Substitutions in an antibody Fv modelled against a MoaD/ThiS family protein

The target was a MoaD/ThiS family protein, or one domain of it, with the sequence: MKVKIKGVLHLKELIGNERELDIPENLKIGELLSCFLPQLKDLNSPMRILINGQSINFLNGMETLLKEGDEITFLPFATGG

The starting binder was an antibody Fv with the sequence: VH: QVQLVQSGAEVKKPGSSVKVSCKASGGTLRNYPISWVRQAPGQGLEWMGWILPKLGIINYAQKFQGRVIITADESSNTAYMELNSLKSEDTAVYYCAKGPEFDSDWDSDTDYIILDIWGQGTMVTVSS VL: DIVLTQTPLSLPVSLGDQASISCRSSQSLVLSSGNSYLHWYLQKPGQSPKLLIYKASNRFSGVPDRFSGSGSGTDFTLKISRVEAEDLGVYFCSQDLDPLEWTFGAGTKLELK

Computed backbone of the complex, before any changes:
Amino acid sequence: MKVKIKGVLHLKELIGNERELDIPENLKIGELLSCFLPQLKDLNSPMRILINGQSINFLNGMETLLKEGDEITFLPFATGG
Amino acid sequence: QVQLVQSGAEVKKPGSSVKVSCKASGGTLRNYPISWVRQAPGQGLEWMGWILPKLGIINYAQKFQGRVIITADESSNTAYMELNSLKSEDTAVYYCAKGPEFDSDWDSDTDYIILDIWGQGTMVTVSS
Amino acid sequence: DIVLTQTPLSLPVSLGDQASISCRSSQSLVLSSGNSYLHWYLQKPGQSPKLLIYKASNRFSGVPDRFSGSGSGTDFTLKISRVEAEDLGVYFCSQDLDPLEWTFGAGTKLELK
Repeated sequence: MKVKIKGVLHLKELIGNERELDIPENLKIGELLSCFLPQLKDLNSPMRILINGQSINFLNGMETLLKEGDEITFLPFATGG
Repeated sequence: QVQLVQSGAEVKKPGSSVKVSCKASGGTLRNYPISWVRQAPGQGLEWMGWILPKLGIINYAQKFQGRVIITADESSNTAYMELNSLKSEDTAVYYCAKGPEFDSDWDSDTDYIILDIWGQGTMVTVSS
Repeated sequence: DIVLTQTPLSLPVSLGDQASISCRSSQSLVLSSGNSYLHWYLQKPGQSPKLLIYKASNRFSGVPDRFSGSGSGTDFTLKISRVEAEDLGVYFCSQDLDPLEWTFGAGTKLELK
């Protein structure tokens, strides 16, 4: 299935403006991060993860299942500007 | 102590395909990211893609997208790389290499990206 | 794509010499933690590549302490304090800051004069 990932602000350099991934069905967001974006663990600041504009904190967190056509946005959690 | 043993050398004609095998021993292949890297004679290394069989995830380098197929057979503990529409420029040694064991826990400090164990290489010669 | 440029392409040495190999990246490889996503491999004649240094400066298990890596951002150096015969071969830097498009330098051949 197809999903899109994009980074905002300084996360664009790691993730790109918009990239398409072909992933298995029923992949969790946490699994996608561990496989495709493991470098995000090596950042000193937290980030926010949105799926179709909605924070995963209002879904199932890292256990949130991805669906065909999902757009996943990575942005800094507490930016100093 | 995982070991990766690759299939033997092959001679191919332009326009044909080649399928190289990479059998793991001393570990379960499904748990490791397996990369394919090639080296043309006297040239540098070129990453082609990787597979993580545990999750069914496959990623291809842009240069090889549409020509390379990377698969794994968990029952035989073997990964495969198939390169289609061969040209003389595809003459190279093809390596499989593994990263550290995959851990799906986001809180883990495991670095999955390094290639710590390499197969012996498979020479593929494309000539008419 | 992140381009890695190695210099020199060929480095003739005598045994016991100090050797220094440069790798320059087209963009920064360092993250805010201070870690740089640049690695070094050695391919001895007739052998597969072997990991030497990961994240710019960390020696992989079993690598002698005469090997050291340094640098951050875009400029990286591998040093060998005293070249031994087993150190001859081709040295490659690699980056995996972009996990979807890994790249290697062209290699530096360490060879006897």

Numbering ran sequentially along each chain rather than following an antibody scheme. Binder residues are marked VH or VL, and unmarked residues belong to the target.

The site centered on a largely helical stretch from Glu31 to Asn44. In the starting complex, CDR-H2 lay against Pro24, Leu27, Glu31, Cys35 and Phe36, while CDR-H3 reached from Leu33 to Lys41 and across to Met62. CDR-L1 gathered around Gln39 and Asp42, and CDR-L3 extended to Leu14 and the strand residues Arg19 and Leu21.

All structures and binding outcomes were computer predictions, and none was measured. Each step was made on, and compared with, the best design so far, called the reference.

1. The VH Pro33 to Arg form of the binder was predicted to grip the target more tightly, and became the reference. The proline, in CDR-H1, had made no stable contact, whereas arginine hydrogen-bonded to the backbone of Cys35. VH Leu52 also met Cys35, and the VH Ser104 backbone bonded to Ser34. A long hydrogen-bond donor probably helped by reaching a backbone group that proline could not.

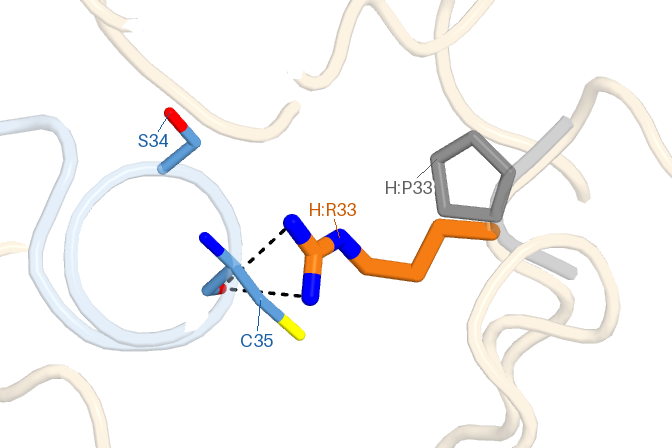
VH Pro33 to Arg beside Ser34 and Cys35, with the old side chain gray, the new one orange and target residues blue. Each close-up shows one of several predicted models, with close polar atoms joined by dashes; the text counts only contacts that most of the models share.

2. The computed consequence of VH Phe102 to Leu was weakened binding, and the reference stood. The phenylalanine, in CDR-H3, had rested against Ser34 and Cys35, which leucine only grazed. Hydrophobicity alone was apparently insufficient without the reach and broad face of the ring.

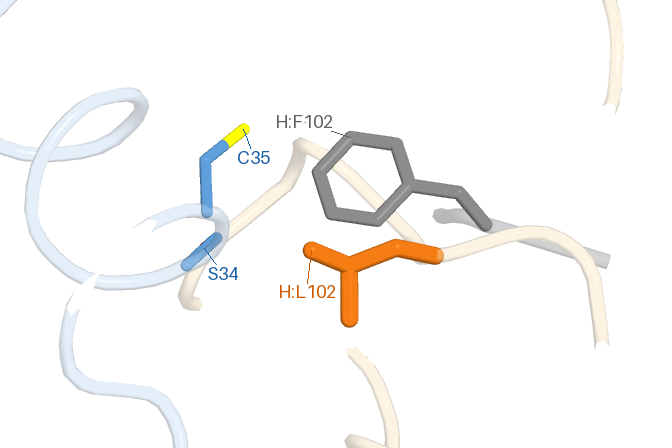
VH Phe102 to Leu, shown with Ser34 and Cys35.

3. The VL Leu100 to Glu variant, modelled in complex with the target, was seemingly a weaker binder and was set aside. This CDR-L3 leucine had contacted Arg19, Leu21 and Phe36. Glutamate formed a salt bridge with Arg19 and still met Phe36, but lost Leu21, and a hydrogen bond from VL Ser33 to Asp42 also disappeared. The charge pair probably did not repay the cost of placing a carboxylate on a mostly nonpolar patch.

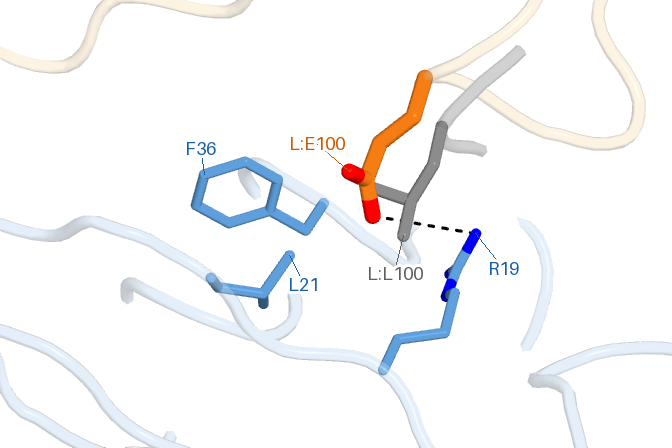
VL Leu100 to Glu among Arg19, Leu21 and Phe36.

4. The predicted grip of the VH Ile57 to Val variant tightened, making it the new reference. Both side chains lay against Pro24, Leu27, Cys35 and Phe36 from CDR-H2. Valine thus covered the same hydrophobic surface with one carbon fewer, and the contacts did not explain the gain.

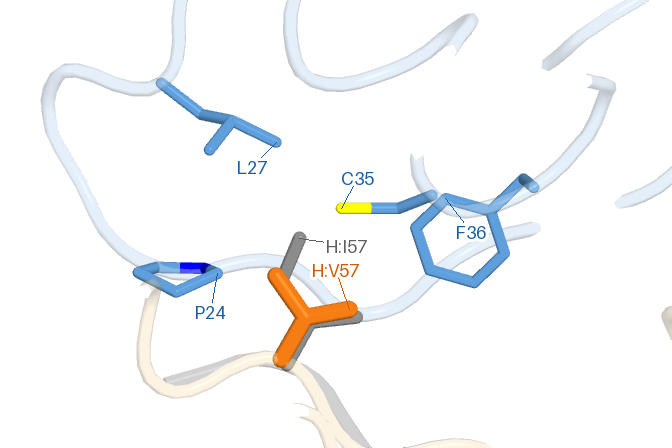
VH Ile57 to Val against Pro24, Leu27, Cys35 and Phe36.

5. The VL Leu31 to His form was predicted to grip the target far less tightly and was discarded. Histidine kept the leucine's contacts with Leu14, Gln39, Asp42 and Leu43, and added a hydrogen bond to the Gln39 backbone. Its CDR-L1 neighbors, however, slipped: VL Ser32 lost its packing and a hydrogen bond with Asn44, and VL Asn35 its packing against Asp42. A rigid, polar ring may have fitted poorly between the target's leucines and disturbed the loop.

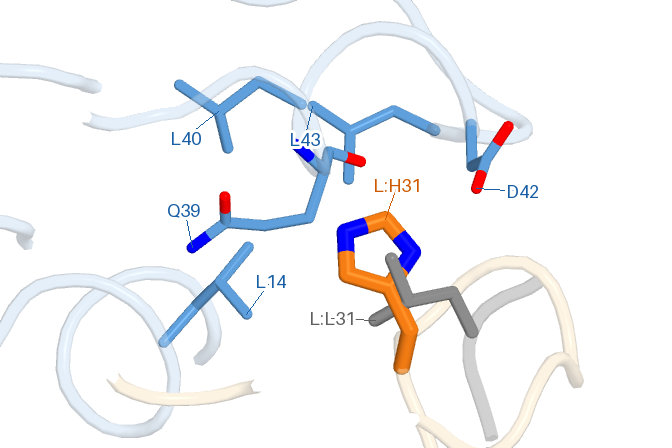
VL Leu31 to His, with Leu14, Gln39, Asp42 and Leu43.

6. For VL Leu100 to Trp, the predicted consequence was strengthened binding, and the substitution was carried forward. Tryptophan retained Arg19, Leu21 and Phe36, reached Ile5 and Leu37, and hydrogen-bonded to the Ile15 backbone. The surrounding loop shifted its contacts, and VL Asp98 gave up a salt bridge with Arg19. The indole probably suited this patch because it combined a large nonpolar surface with a hydrogen-bond donor.

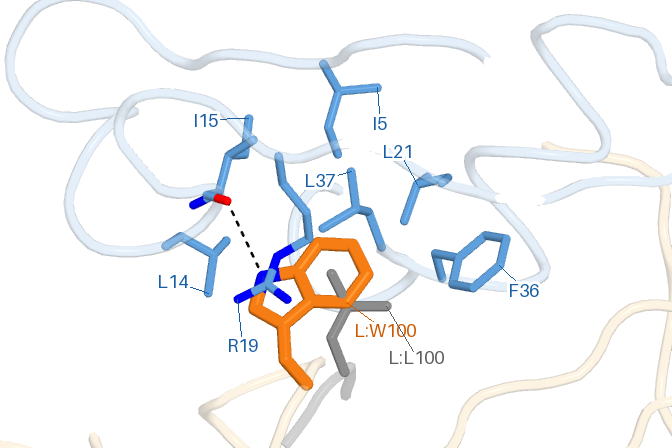
VL Leu100 to Trp among Ile5, Ile15, Arg19, Leu21, Phe36 and Leu37.

7. Modelled with the target, the VL Asn35 to Ser variant seemed no different as a binder, so the reference was unchanged. Serine, like asparagine, hydrogen-bonded to Asp42 and lay against it. The smaller donor appeared sufficient for this carboxylate.

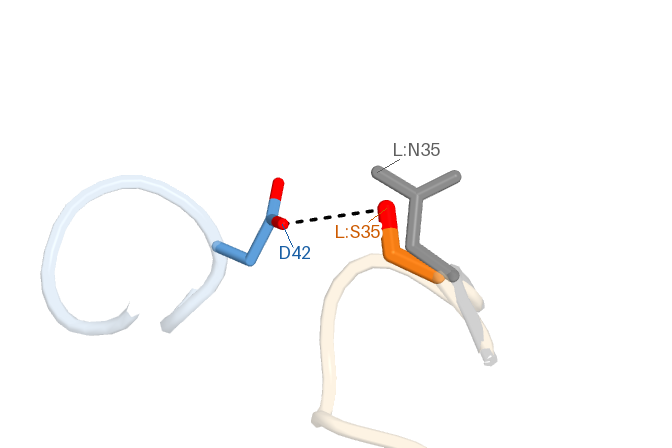
VL Asn35 to Ser next to Asp42.

8. With VH Leu52 to Val, VH Ile114 to Gly, VL Ser32 to Pro and VL Asn35 to Ser combined, the computed grip tightened, and all four entered the reference. VH Val52 kept the contact with Cys35, and VH position 114 had no stable contact before or after. VL Pro32 exchanged the serine's hydrogen bonds with Asn44 for packing against Leu43, while VL Ser35 kept the bond to Asp42 but not the packing. Elsewhere, VH Tyr112 replaced VH Ile113 against Pro38. Proline may have stiffened CDR-L1, but no single substitution could be credited, and VL Asn35 to Ser alone had made little difference.

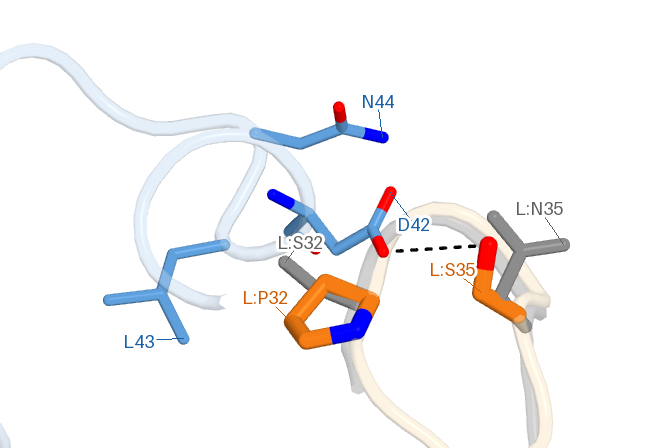
VL Ser32 to Pro and VL Asn35 to Ser, near Asp42, Leu43 and Asn44.

9. The VL Tyr37 to Met form was expected to hold the target less tightly and was not kept. The CDR-L1 tyrosine had lain against Gln39 and Asp42 and hydrogen-bonded to the latter, whereas methionine only brushed Gln39. VL Leu31 also lost Leu43, and VH Trp106 lost Pro38. A flexible nonpolar chain presumably could not replace a ring that held a hydroxyl beside the carboxylate.

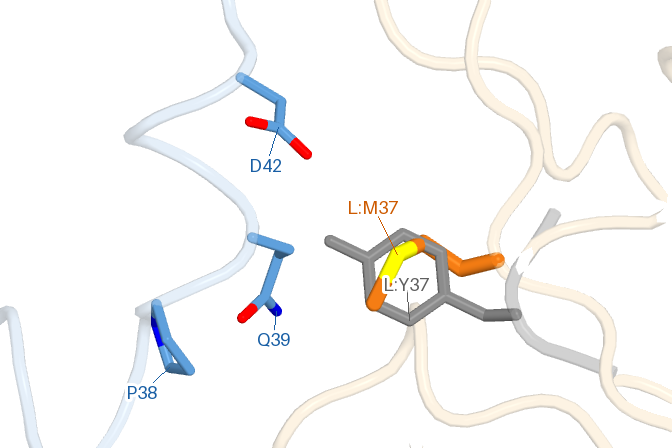
VL Tyr37 to Met, with Pro38, Gln39 and Asp42.

10. The modelled consequence of VL Trp100 to Asn was weakened binding, so tryptophan stayed. Asparagine made only glancing contact with Arg19 and Leu21, and forfeited Ile5, Phe36 and the bond to the Ile15 backbone. Together with the glutamate and leucine results, this suggested that the position rewarded nonpolar bulk.

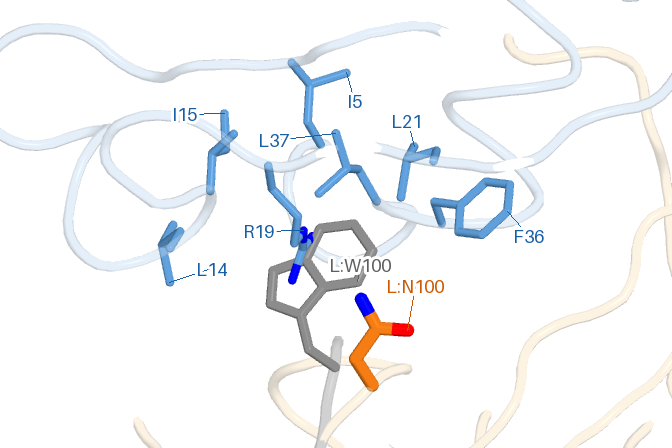
VL Trp100 to Asn, shown with Ile5, Ile15, Arg19, Leu21 and Phe36.

11. In the modelled complex, the VH Tyr112 to Asp variant appeared to bind about as well as the reference, which was retained. Aspartate lost the tyrosine's contact with Pro38 and made no stable one of its own, while VH Trp106, also in CDR-H3, gained Leu37. The Pro38 contact was therefore either minor or compensated.

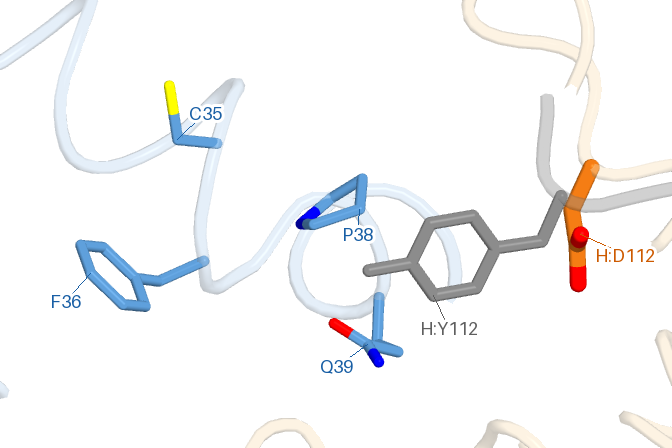
VH Tyr112 to Asp near Pro38 and Gln39.

12. The predicted grip of the VH Gly56 to Asn variant neither tightened nor loosened, and glycine remained. Both residues only skimmed Pro24, so this CDR-H2 position probably lay too near the rim for a small polar side chain to matter.

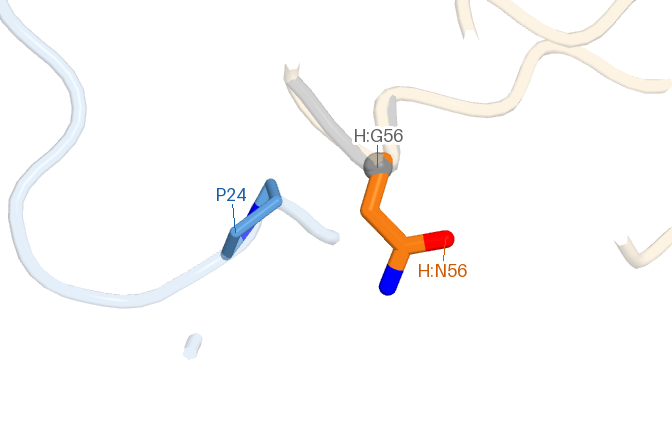
VH Gly56 to Asn beside Pro24.

13. The VL Pro99 to Ile form was computed to grip less tightly and was dropped. The CDR-L3 proline had sat against Leu14 and Leu37, but isoleucine met Phe36 and Pro38 instead. VH Tyr112 lost Pro38, VL Leu31 lost Leu43, and VL Ser35 lost its bond to Asp42. The bulkier, branched side chain may have nudged neighboring loops out of position.

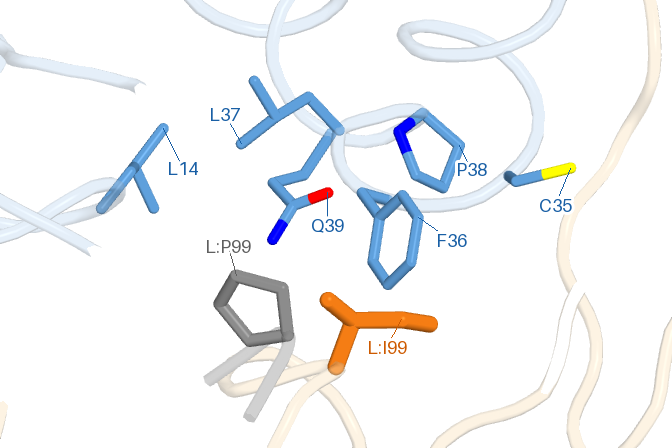
VL Pro99 to Ile among Leu14, Phe36, Leu37 and Pro38.

14. VL Tyr37 to Ser resulted in weakened predicted binding, leaving the reference in place. Serine made no lasting contact with Gln39 or Asp42, and the backbone bond from VH Ser108 to Lys41 was among the losses elsewhere. Read alongside the methionine variant, this implied that neither a short hydroxyl nor a long nonpolar chain could stand in for tyrosine, which offered both reach and a donor.

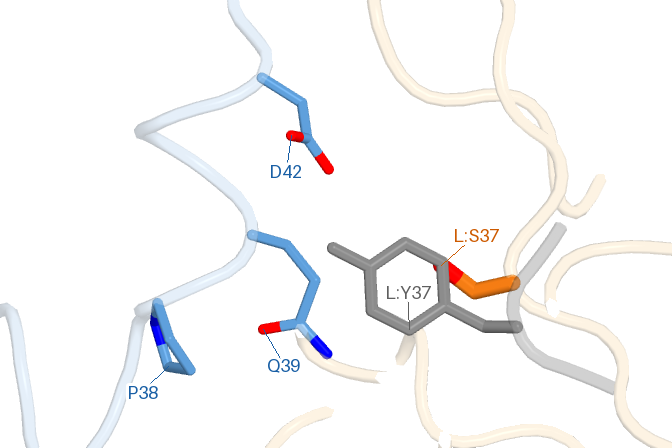
VL Tyr37 to Ser, with Pro38, Gln39 and Asp42.

15. The modelled VL Ser35 to His variant was seemingly neither a stronger nor a weaker binder, and serine was kept. Histidine preserved the hydrogen bond to Asp42 and added packing against it. Asparagine, serine and histidine all made this bond, suggesting that size mattered little among these donors.

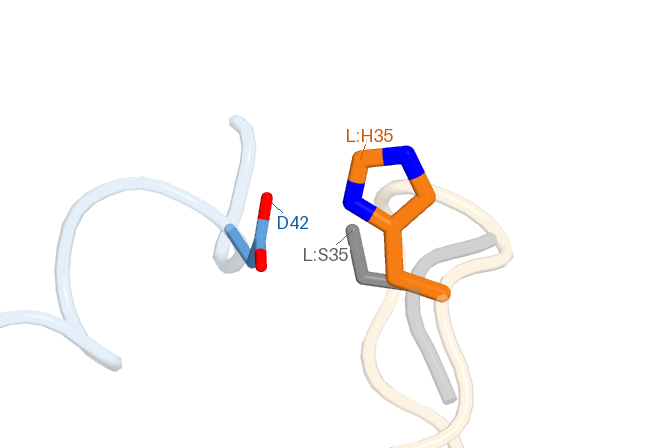
VL Ser35 to His next to Asp42.

16. The expected grip of the VL Pro99 to Ser variant was essentially unchanged, and the reference stood. Serine traded the proline's packing against Leu14 and Leu37 for hydrogen bonds to Gln39 and the Phe36 backbone. VL Leu97 picked up Leu14, while VL Trp100 lost its bond to Ile15. Gains and losses may have balanced, and the contrast with isoleucine pointed to a preference for compact residues rather than for proline itself.

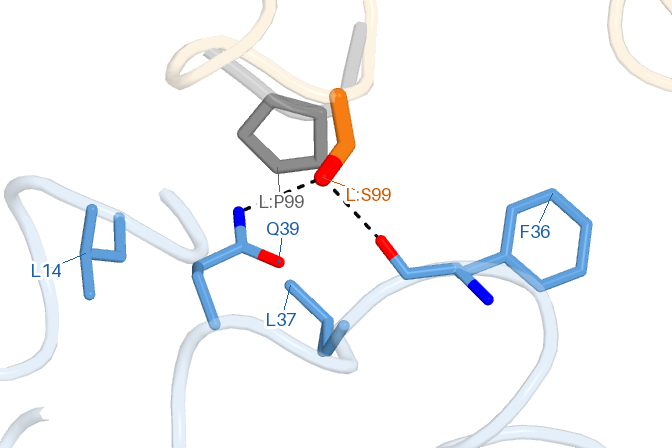
VL Pro99 to Ser among Leu14, Phe36, Leu37 and Gln39.

17. The VH Thr110 to His form was predicted to grip about as tightly as the reference and was not adopted. The CDR-H3 threonine had grazed Lys41, and histidine grazed both Lys41 and Ser34, with VH Trp106 gaining Leu37. Neither residue engaged the target closely, which probably explained the tolerance.

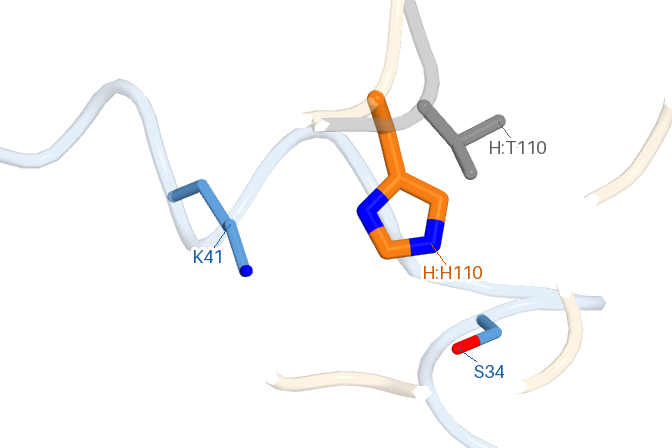
VH Thr110 to His near Ser34 and Lys41.

18. The computed consequence of combining VH Val57 to Tyr, VH Trp106 to Leu, VL Pro32 to Val and VL Ser33 to Lys was greatly weakened binding, and none was retained. The tryptophan had spanned Gly30, Leu33, Ser34, Pro38, Leu40, Lys41 and Met62, with a backbone hydrogen bond to Lys41; leucine kept only the packing against Leu33, Lys41 and Met62. VH Tyr57 held Phe36 and reached Leu21 but left Pro24, Leu27 and Cys35. VL Lys33 lost the serine's hydrogen bonds and packing with Asp42, whereas VL Val32 still met Leu43. Any of these losses could have contributed, and their shares could not be separated.

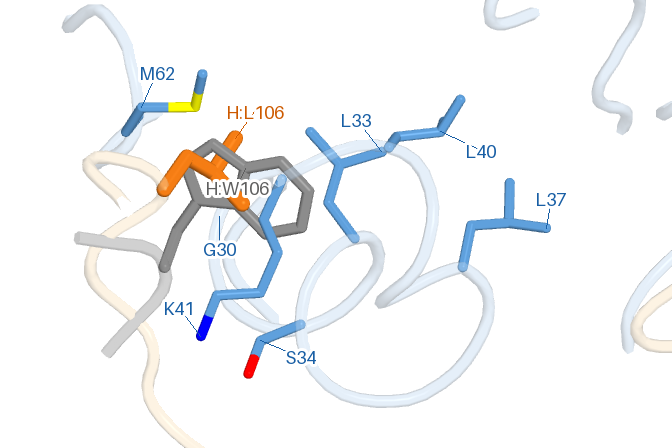
VH Trp106 to Leu, with Gly30, Leu33, Ser34, Leu40, Lys41 and Met62.

The best design overall was the reference established in step 8, which had a confidently modelled interface and was predicted to bind far better than the starting Fv. It carried VH Arg33, VH Val52, VH Val57, VH Gly114, VL Pro32, VL Ser35 and VL Trp100.

Its sequence was: VH: QVQLVQSGAEVKKPGSSVKVSCKASGGTLRNYRISWVRQAPGQGLEWMGWIVPKLGVINYAQKFQGRVIITADESSNTAYMELNSLKSEDTAVYYCAKGPEFDSDWDSDTDYIGLDIWGQGTMVTVSS VL: DIVLTQTPLSLPVSLGDQASISCRSSQSLVLPSGSSYLHWYLQKPGQSPKLLIYKASNRFSGVPDRFSGSGSGTDFTLKISRVEAEDLGVYFCSQDLDPWEWTFGAGTKLELK

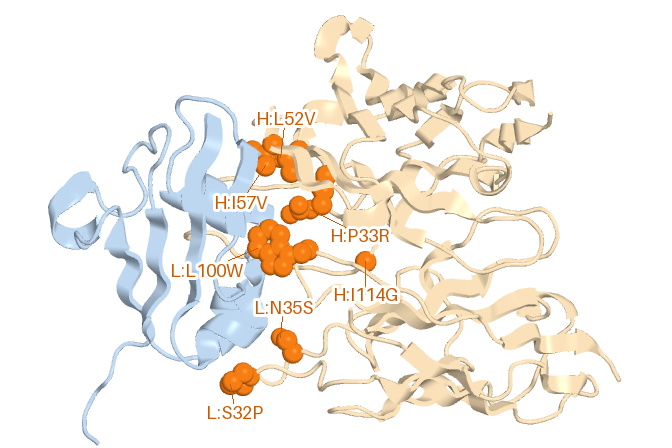
The whole final complex, with the target pale blue, the binder pale orange and the side chains that differ from the start as orange spheres.

Taken together, the predictions favored aromatic side chains at three places: VL Trp100 on the patch formed by Ile5, Arg19, Leu21 and Phe36, VH Phe102 over Ser34 and Cys35, and VL Tyr37 against Gln39 and Asp42. VH Trp106 covered a broad surface from Gly30 to Lys41, although its contribution was never isolated. A long donor at VH position 33 suited the Cys35 backbone, a small branched hydrophobe at VH position 57 suited the surface between Pro24 and Phe36, and leucine was preferred at VL position 31, beside Leu43.

Asp42 was ringed by hydrogen-bond donors at VL positions 33, 35 and 37, with latitude in size at position 35. VL position 99 accepted compact residues, and VH positions 56, 110 and 112 tolerated the substitutions tried. The predictions argued against shrinking the aromatic anchors, placing isoleucine at VL position 99, or putting polar side chains at VL positions 31 and 100, even when they offered a new hydrogen bond or salt bridge.